# Residue replacements in an antibody Fv directed at CutA

The target was the divalent-cation tolerance protein CutA from Chlamydiota. Its site combined charged, polar and aromatic residues from helices and adjoining loops. All structures and binding effects described here were computed, not measured.

Target sequence: MSGEMIEIHWTSGSLDEARRISRYLVQERYVACAQIIPWVESIYMWDNKLETAQESKIIFKTRAENYDKIKTAIEQNCKYEVPEITWVKIDGGNKSYMDWLQASTFVEALSH

Starting Fv: VH: EVQLVESGGGLVQPGGSLRLSCAASGYTFSKYYIHWVRQAPGKGLEWIGGIDLRNGNIIFSPKFKGRFTISADTSKNTAYLQMNSLRAEDTAVYYCARAVTYSLMDYWGQGTLVTVSS VL: DIQMTQSPSSLSASVGDRVTITCRASSSDGVIGIHWYQQKPGKAPKLLIYSTDSLYSGVPSRFSGSRSGTDFTLTISSLQPEDFATYYCQQGADYITFGQGTKVEIK

Backbone model:
């Protein structure tokens, strides 16, 4: 999994929360970028009831190594008890963008 | 090895000006932040401001905006803190620190002392 | 304008003691994660813990960080002679601010 690039999907209950947490993750280089879709409508079954919610969807581009830190930061700071924080592998992309993605993310070097 | 060396400190009269230098080595200077942090004698750490050397963007603590300026010369791997209209309360050890992310200051210089006294 | 308040301001402890230092943010909405630094007299600060609970390379495992609500905690599980120092927390949500410091002294 080392060196793999992933796309993380996070659903937030509010745009303000989405912006605040996304700014932190970008500034601390846990993600290269955060793409915020400010309005999505989610339809799903919860506790045997059909639910409809208006939410924000955030897509992060980052290294697989950063997932656990990103998950923890979101869980500790978001209002939802069980937020969506899922990921898919990025199997390919244009070289210049993929190089930028890797260069823009933090990984602590052991003895740099 | 990563090293940061501050210089340019010394004794200066109130109202005077001083430019501090932070010479960096052992890493790719243009890929990181440099922050300036000061510490008055017997006091805690106080962030002044920083520069993102990837793009040249500068951010200051609101307390210091106007009297202090930050710049860098990437050809010399050196960041600068220009301090104007100095006051006695500006007496402190001034550190530069590399930050690998905006706020994560992983390497610090040893500091340079600025004394503002008549 | 986020302020970080550390408690205690100082403490006395013996080698082998468990030491806990707390850092509280003035606004719960603005602080997502913090860093901890150690500073010995006459020396520059050194990074210990980043992003709340990640141990920086080369830092002994007796140091740990955690969070409960708006309180961030640095713990030294078994205090060693070289741990007598001043500890600072730091946030960077917008402007960077440090806590006022906690001095750990020999009892």
């Amino acid at each position: 999994m080392s060196g793999e690039m992933i796309e993380i999907h996070w659903t937030s209950g509010s745009l303000d929360e989405a912006r605040r947490i996304s700014r932190y993750l970008v500034q601390e280089r846990y993600v290269a970028c955060a793409q915020i879709i400010p309005w999505v409508e989610s339809i799903y079954m919860w506790d045997n009831k059909l639910e409809t919610a208006q939410e924000s969807k955030i897509i992060f581009k980052t290294r697989a190594e950063n997932y656990d830190k990103i998950k923890t930061a979101i869980e500790q700071n978001c209002k939802y008890e069980v937020p969506e924080i899922t990921w898919v592998k990025i199997d390919g992309g244009n070289k210049s963008y993929m190089d930028w993605l890797q260069a823009s993310t933090f990984v602590e070097a052991l003895s740099h | 090895e990563v090293q940061l060396v501050e210089s340019g400190g010394g004794l200066v009269q109130p109202g005077g000006s001083l430019r501090l230098s932070c010479a960096a080595s052992g890493y790719t200077f243009s890929k990181y932040y440099i922050h300036w942090v000061r510490q008055a004698p017997g006091k805690g750490l106080e962030w002044i401001g920083g520069i993102d050397l990837r793009n040249g963007n500068i951010i200051f603590s609101p307390k210091f905006k106007g009297r202090f300026t930050i710049s860098a010369d990437t050809s010399k791997n050196t960041a600068y803190l220009q301090m104007n209209s100095l006051r006695a309360e500006d007496t402190a050890v001034y550190y530069c620190a590399r930050a690998v992310t905006y706020s994560l200051m992983d390497y610090w210089g040893q500091g340079t002392l600025v004394t503002v006294s008549s | 304008d986020i302020q970080m308040t550390q408690s205690p301001s100082s403490l006395s402890a013996s080698v082998g003691d468990r030491v806990t230092i707390t850092c509280r943010a003035s606004s719960s909405d603005g602080v997502i994660g913090i860093h901890w630094y150690q500073q010995k007299p006459g020396k520059a600060p050194k990074l210990l813990i980043y992003s709340t609970d990640s141990l920086y390379s080369g830092v002994p495992s007796r140091f740990s960080g955690s969070r409960s609500g708006t309180d961030f905690t640095l713990t030294i599980s078994s205090l060693q002679p070289e741990d007598f120092a001043t500890y600072y927390c730091q946030q960077g949500a917008d402007y960077i601010t440090f806590g006022q410091g906690t001095k750990v002294e020999i009892k």

Numbering is sequential along each chain. Binder residues are labelled VH or VL, and unlabelled residues belong to the target. Each candidate was compared with the parent sequence, the best design up to that point.

## VL D29E

After VL D29E, the binder was predicted to hold the target about as tightly as the parent sequence did. This CDR-L1 residue still packed against R20 and hydrogen-bonded to it through the backbone, which may explain why a longer side chain mattered little. The parent was retained.

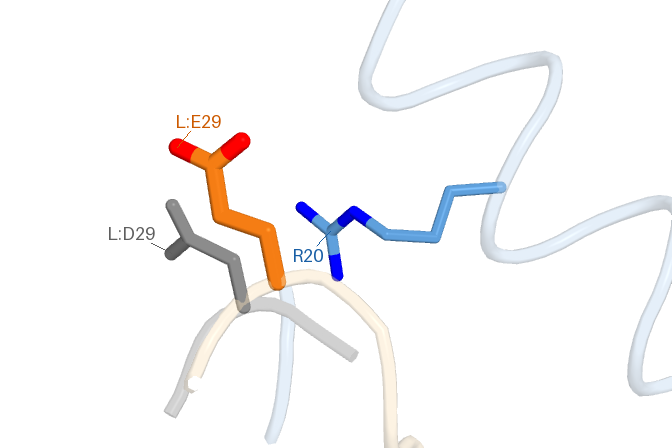
VL D29E beside R20, with the old side chain gray, the new one orange and target residues blue. Each close-up shows one of several predicted models, with close polar atoms joined by dashes; the text follows the consensus of the predictions, so the two can differ.

## VH T101E

With VH T101E, predicted binding ended up far worse. The CDR-H3 threonine had hydrogen-bonded to E28 and nestled against E28, R29 and F106. The candidate could not be placed reliably, perhaps because glutamate brought extra length and negative charge next to E28.

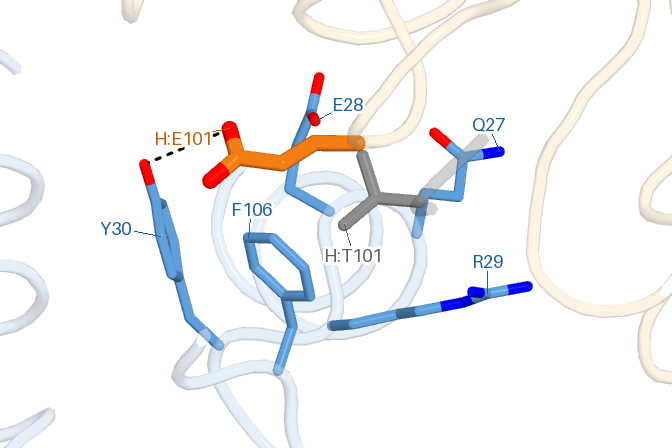
VH T101E with Q27, E28, R29, Y30 and F106.

## VH Y32H and VL S51V

For VH Y32H with VL S51V, the prediction was that binding went down. In CDR-L2, valine still lay against Y30 but lost the serine's hydrogen bonds to Y30 and K69. VH position 32 in CDR-H1 only grazed the target with either residue. The missing hydroxyl was a plausible cause, although neither replacement was tested alone.

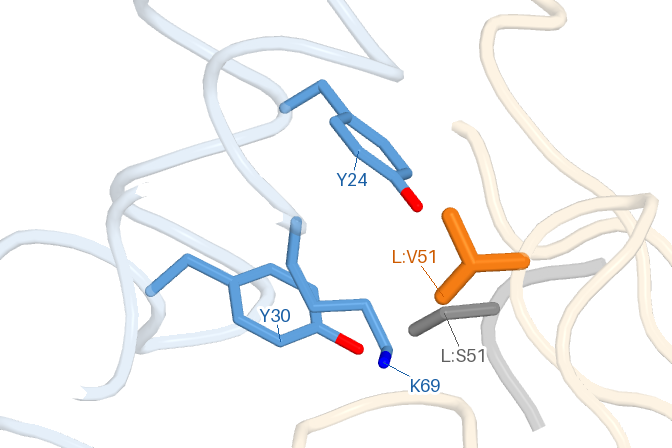
VL S51V with Y24, Y30 and K69.

## VL S54K

VL S54K was modelled as probably binding more loosely than the parent sequence. The CDR-L2 serine had hydrogen-bonded to K69, whereas lysine found no lasting partner and may have been repelled by the like charge. The binder shifted, and CDR-H3 traded some packing on F106 for V107 and L110.

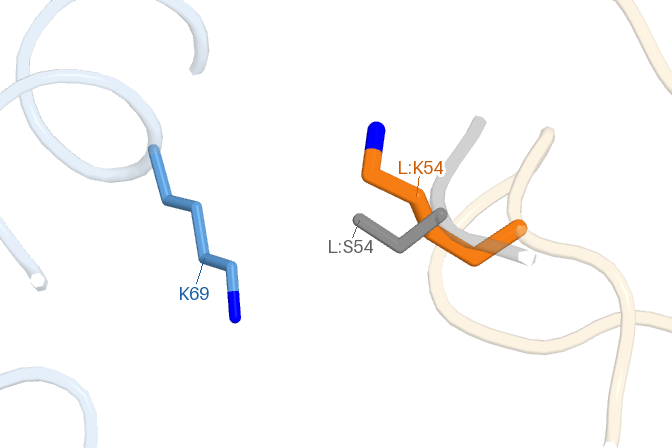
VL S54K beside K69.

## VH V100P and VL G30L

The modelled interface after VH V100P and VL G30L was plausibly more stable. In CDR-H3, proline rested on V107 and A109, replacing valine's packing on F106 and backbone hydrogen bond to R29. In CDR-L1, leucine reached R20, where glycine had made no consistent contact. A stiffer loop or added nonpolar contact could have helped, but their shares were unresolved. This candidate became the parent sequence.

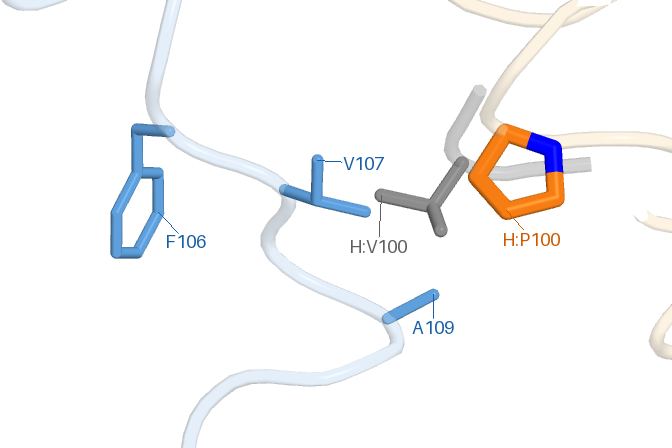
VH V100P with F106, V107 and A109.

## VH T101S

After VH T101S, the predicted grip on the target matched the parent's. Serine kept the hydrogen bond and packing with E28 but no longer touched R29 or V107, suggesting that the hydroxyl mattered more than the methyl group. Threonine was retained.

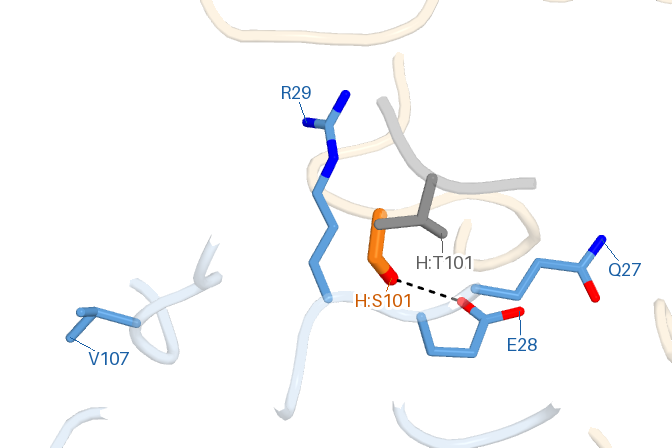
VH T101S with Q27, E28, R29 and V107.

## VL I32Y and VL S51V

As for VL I32Y with VL S51V, computed binding was far worse. The CDR-L1 isoleucine had fitted against I21, Y24 and N77, with a backbone hydrogen bond to N77, while the serine had bonded to Y30 and K69. No dependable complex emerged. Crowding by tyrosine, loss of the serine hydroxyl, or both could have been responsible.

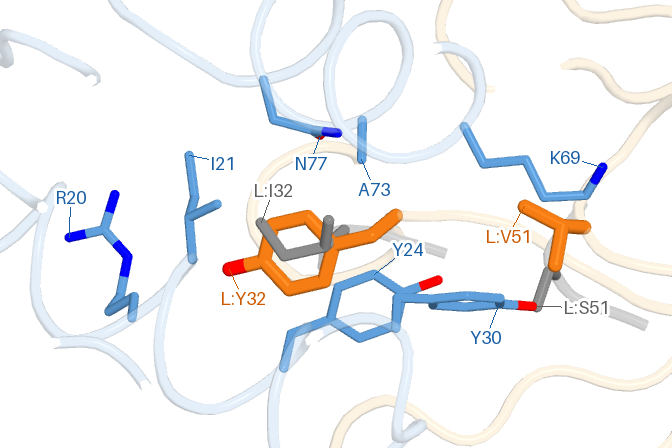
VL I32Y and VL S51V with R20, I21, Y24, Y30, K69, A73 and N77.

## VL D29L and VL G33R

The call for VL D29L with VL G33R was a steep fall in predicted binding. In CDR-L1, the aspartate had made a backbone hydrogen bond to R20, and the glycine had just brushed Y24. The candidate's position on the target was uncertain. Arginine may have lacked room, although removing a negative charge near R20 could also have contributed.

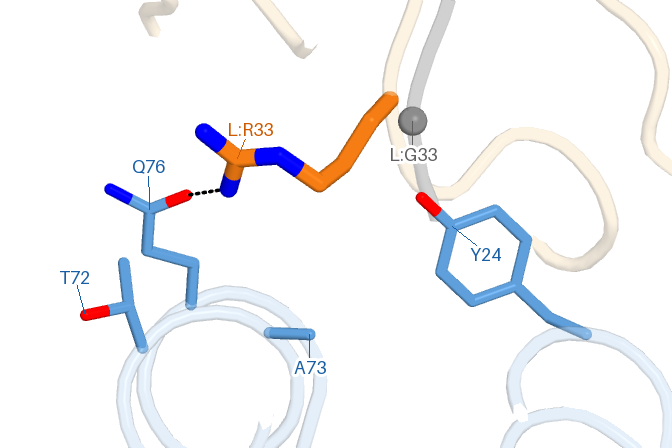
VL G33R with Y24, T72, A73 and Q76.

## VH L104I

VH L104I was flagged as probably tighter than the parent sequence in the model. Leucine in CDR-H3 had lain against L110, whereas isoleucine met F106, an aromatic surface that its branched shape may have suited. Elsewhere, VH R98 gained a hydrogen bond to the S111 backbone, VH Y107 bonded to H112, and VL Y50 packed against K69. The losses included the VL D53 salt bridge to K69 and VL L30 packing on R20. This candidate became the parent sequence.

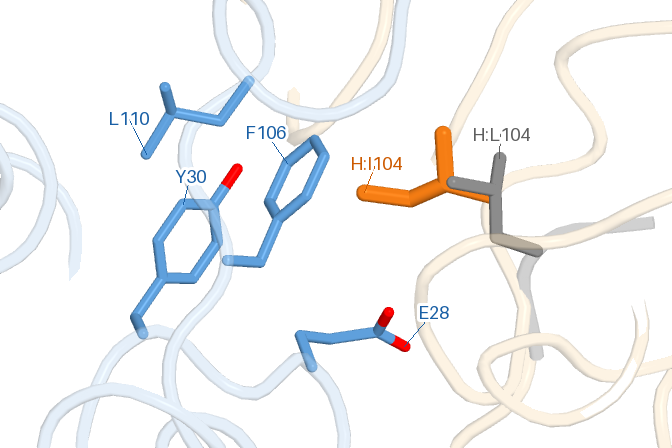
VH L104I with E28, Y30, F106 and L110.

## VH S103E

The interface after VH S103E was predicted to be less stable. The CDR-H3 serine had hydrogen-bonded to E28. Glutamate packed there and made a backbone hydrogen bond, but brought like charges together, which probably outweighed those contacts. VL Y50 also lost its packing on K69 and F106.

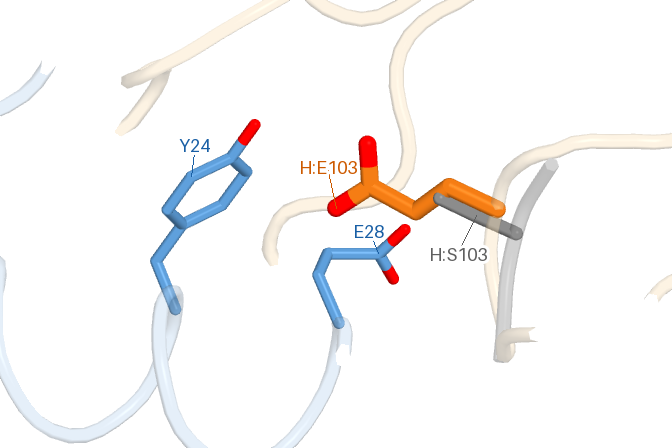
VH S103E with Y24 and E28.

## VH T101H and VL Y50M

After VH T101H and VL Y50M, the binder was expected to hold on far more loosely than the parent sequence. The threonine had engaged E28 and F106, while the framework tyrosine had packed against K69, F106 and E108 and hydrogen-bonded to E108. No trustworthy arrangement was obtained. Histidine's bulk or the loss of the tyrosine ring and hydroxyl might have explained this.

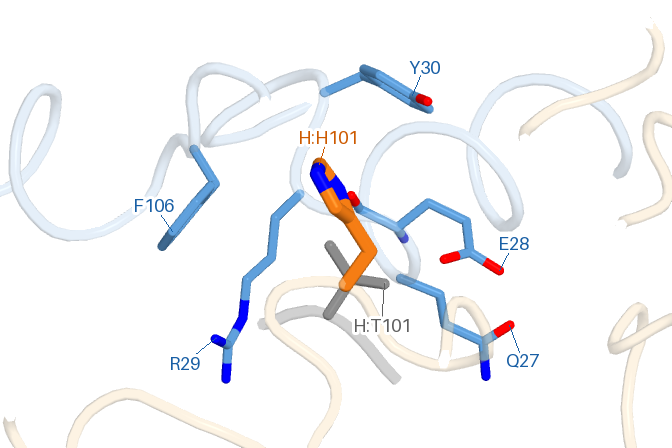
VH T101H with Q27, E28, R29, Y30 and F106.

## VH R98N and VL S51P

With VH R98N and VL S51P, modelled binding ended up worse. In CDR-H3, the shorter asparagine lost arginine's hydrogen bond to the S111 backbone. Proline lay against Y30 and K69 but lacked serine's hydrogen bonds to Y24 and Y30. VH I104 and VL Y50 also lost packing, and the effects of the two replacements could not be separated.

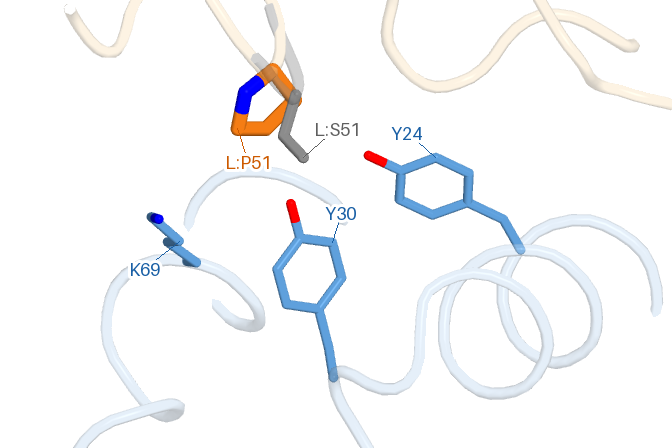
VL S51P with Y24, Y30 and K69.

## VL Y50S

For VL Y50S, predicted binding was sharply down. Serine preserved the hydrogen bond to E108 but none of the packing on K69, F106 and E108, implying that the ring was the important feature. CDR-H3 contacts with F106, S111 and H112 also disappeared.

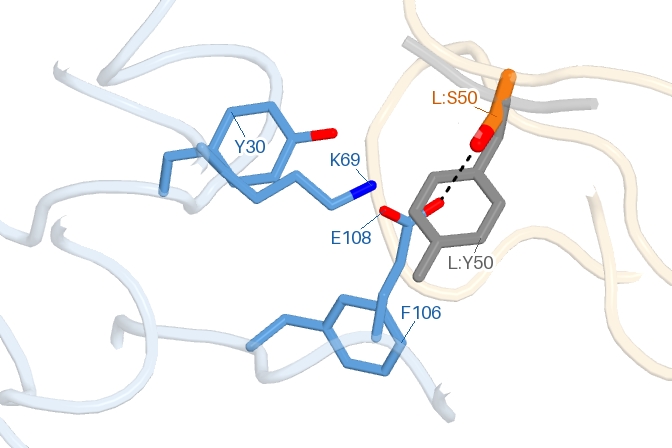
VL Y50S with Y30, K69, F106 and E108.

## VH T101S and VL D29E

VH T101S with VL D29E was probably indistinguishable from the parent sequence in predicted binding. Serine kept the hydrogen bond to E28 and leaned on R29 instead of F106, while glutamate kept the backbone bond to R20. Both conservative replacements thus preserved their hydrogen bonds, but neither was carried forward.

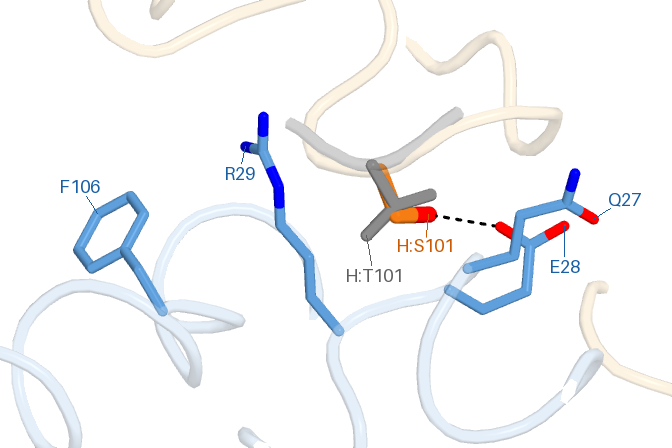
VH T101S with Q27, E28, R29 and F106.

## VL G33T

The computed interface after VL G33T was far less stable. Glycine had made only glancing contact with Y24, yet threonine left the binder without a credible placement. Contacts alone did not explain this. The position may have needed glycine's small size or backbone freedom, which would also fit the earlier candidate containing VL G33R.

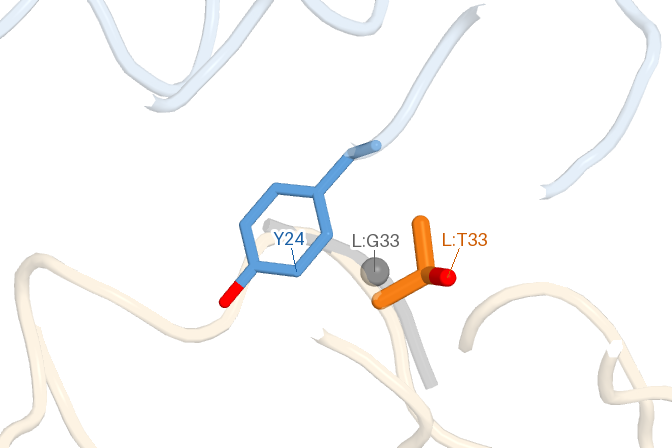
VL G33T beside Y24.

## VH Y107E

After VH Y107E, the predicted hold was about as tight as the parent's. This CDR-H3 position lost its hydrogen bond to H112 and found no other partner. New packing by VH Y32 on A109 and VH P100 on V107 and A109 may have offset this and other losses. Tyrosine was retained.

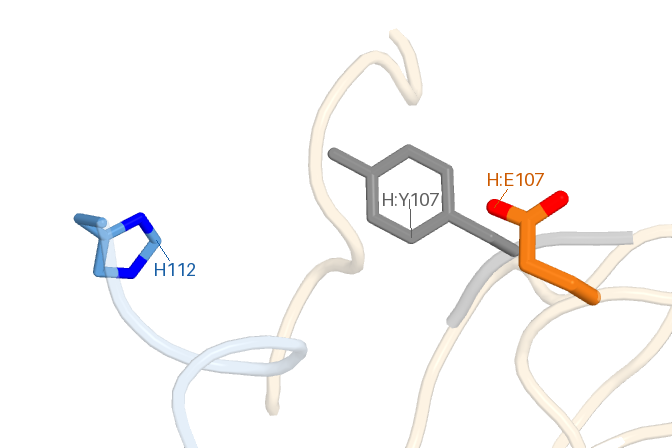
VH Y107E beside H112.

## VL L30I

As for VL L30I, the binder was computed to bind about as well as before. Both isomers only skimmed R20, so their difference in shape probably had little to act on. Leucine was retained.

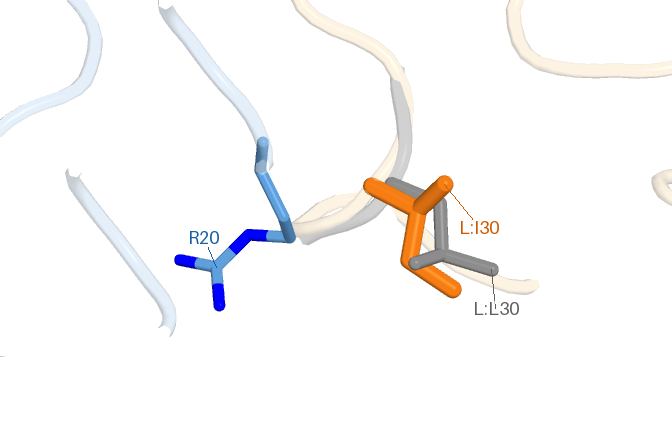
VL L30I beside R20.

## VH T101S

The call for VH T101S alone, now in the parent containing VH I104, was that predicted binding stayed flat. Serine again bonded to E28 and exchanged F106 for R29. New backbone hydrogen bonds from VH Y102 and VH S103 to E28 may have balanced the CDR-H3 contacts lost at F106, S111 and H112. The parent was retained.

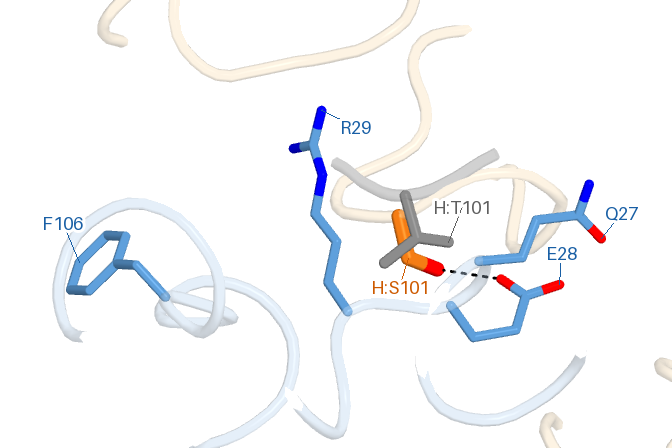
VH T101S with Q27, E28, R29 and F106.

## The resulting design and the target's preferences

The best design carried VH V100P, VH L104I and VL G30L. It was predicted to bind far better than the starting Fv, with moderate confidence in the modelled interface.

Final Fv: VH: EVQLVESGGGLVQPGGSLRLSCAASGYTFSKYYIHWVRQAPGKGLEWIGGIDLRNGNIIFSPKFKGRFTISADTSKNTAYLQMNSLRAEDTAVYYCARAPTYSIMDYWGQGTLVTVSS VL: DIQMTQSPSSLSASVGDRVTITCRASSSDLVIGIHWYQQKPGKAPKLLIYSTDSLYSGVPSRFSGSRSGTDFTLTISSLQPEDFATYYCQQGADYITFGQGTKVEIK

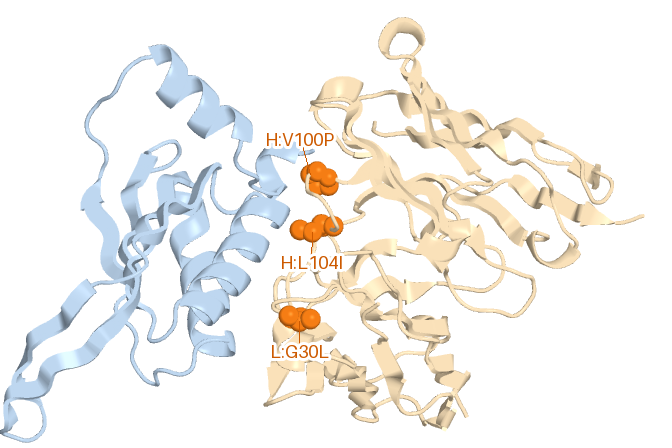
The final complex, with the target pale blue, the binder pale orange and side chains that differ from the start as orange spheres.

The predictions favored small hydroxyl-bearing residues facing E28: threonine or serine at VH 101 and serine at VH 103. Around F106, they favored isoleucine at VH 104 and the tyrosine ring at VL 50, which also spanned K69 and E108. Proline at VH 100 and leucine at VL 30 were favored as a pair. Paired replacements gave weaker support for keeping serine at VL 51 beside Y24 and Y30, isoleucine at VL 32 against I21, Y24 and N77, and arginine at VH 98 near S111. Modest variation was tolerated at VL 29, VL 30 and VH 107.

The predictions argued against acidic side chains beside E28, lysine at VL 54 near K69, trimming VL Y50 to serine, and adding a side chain at VL G33.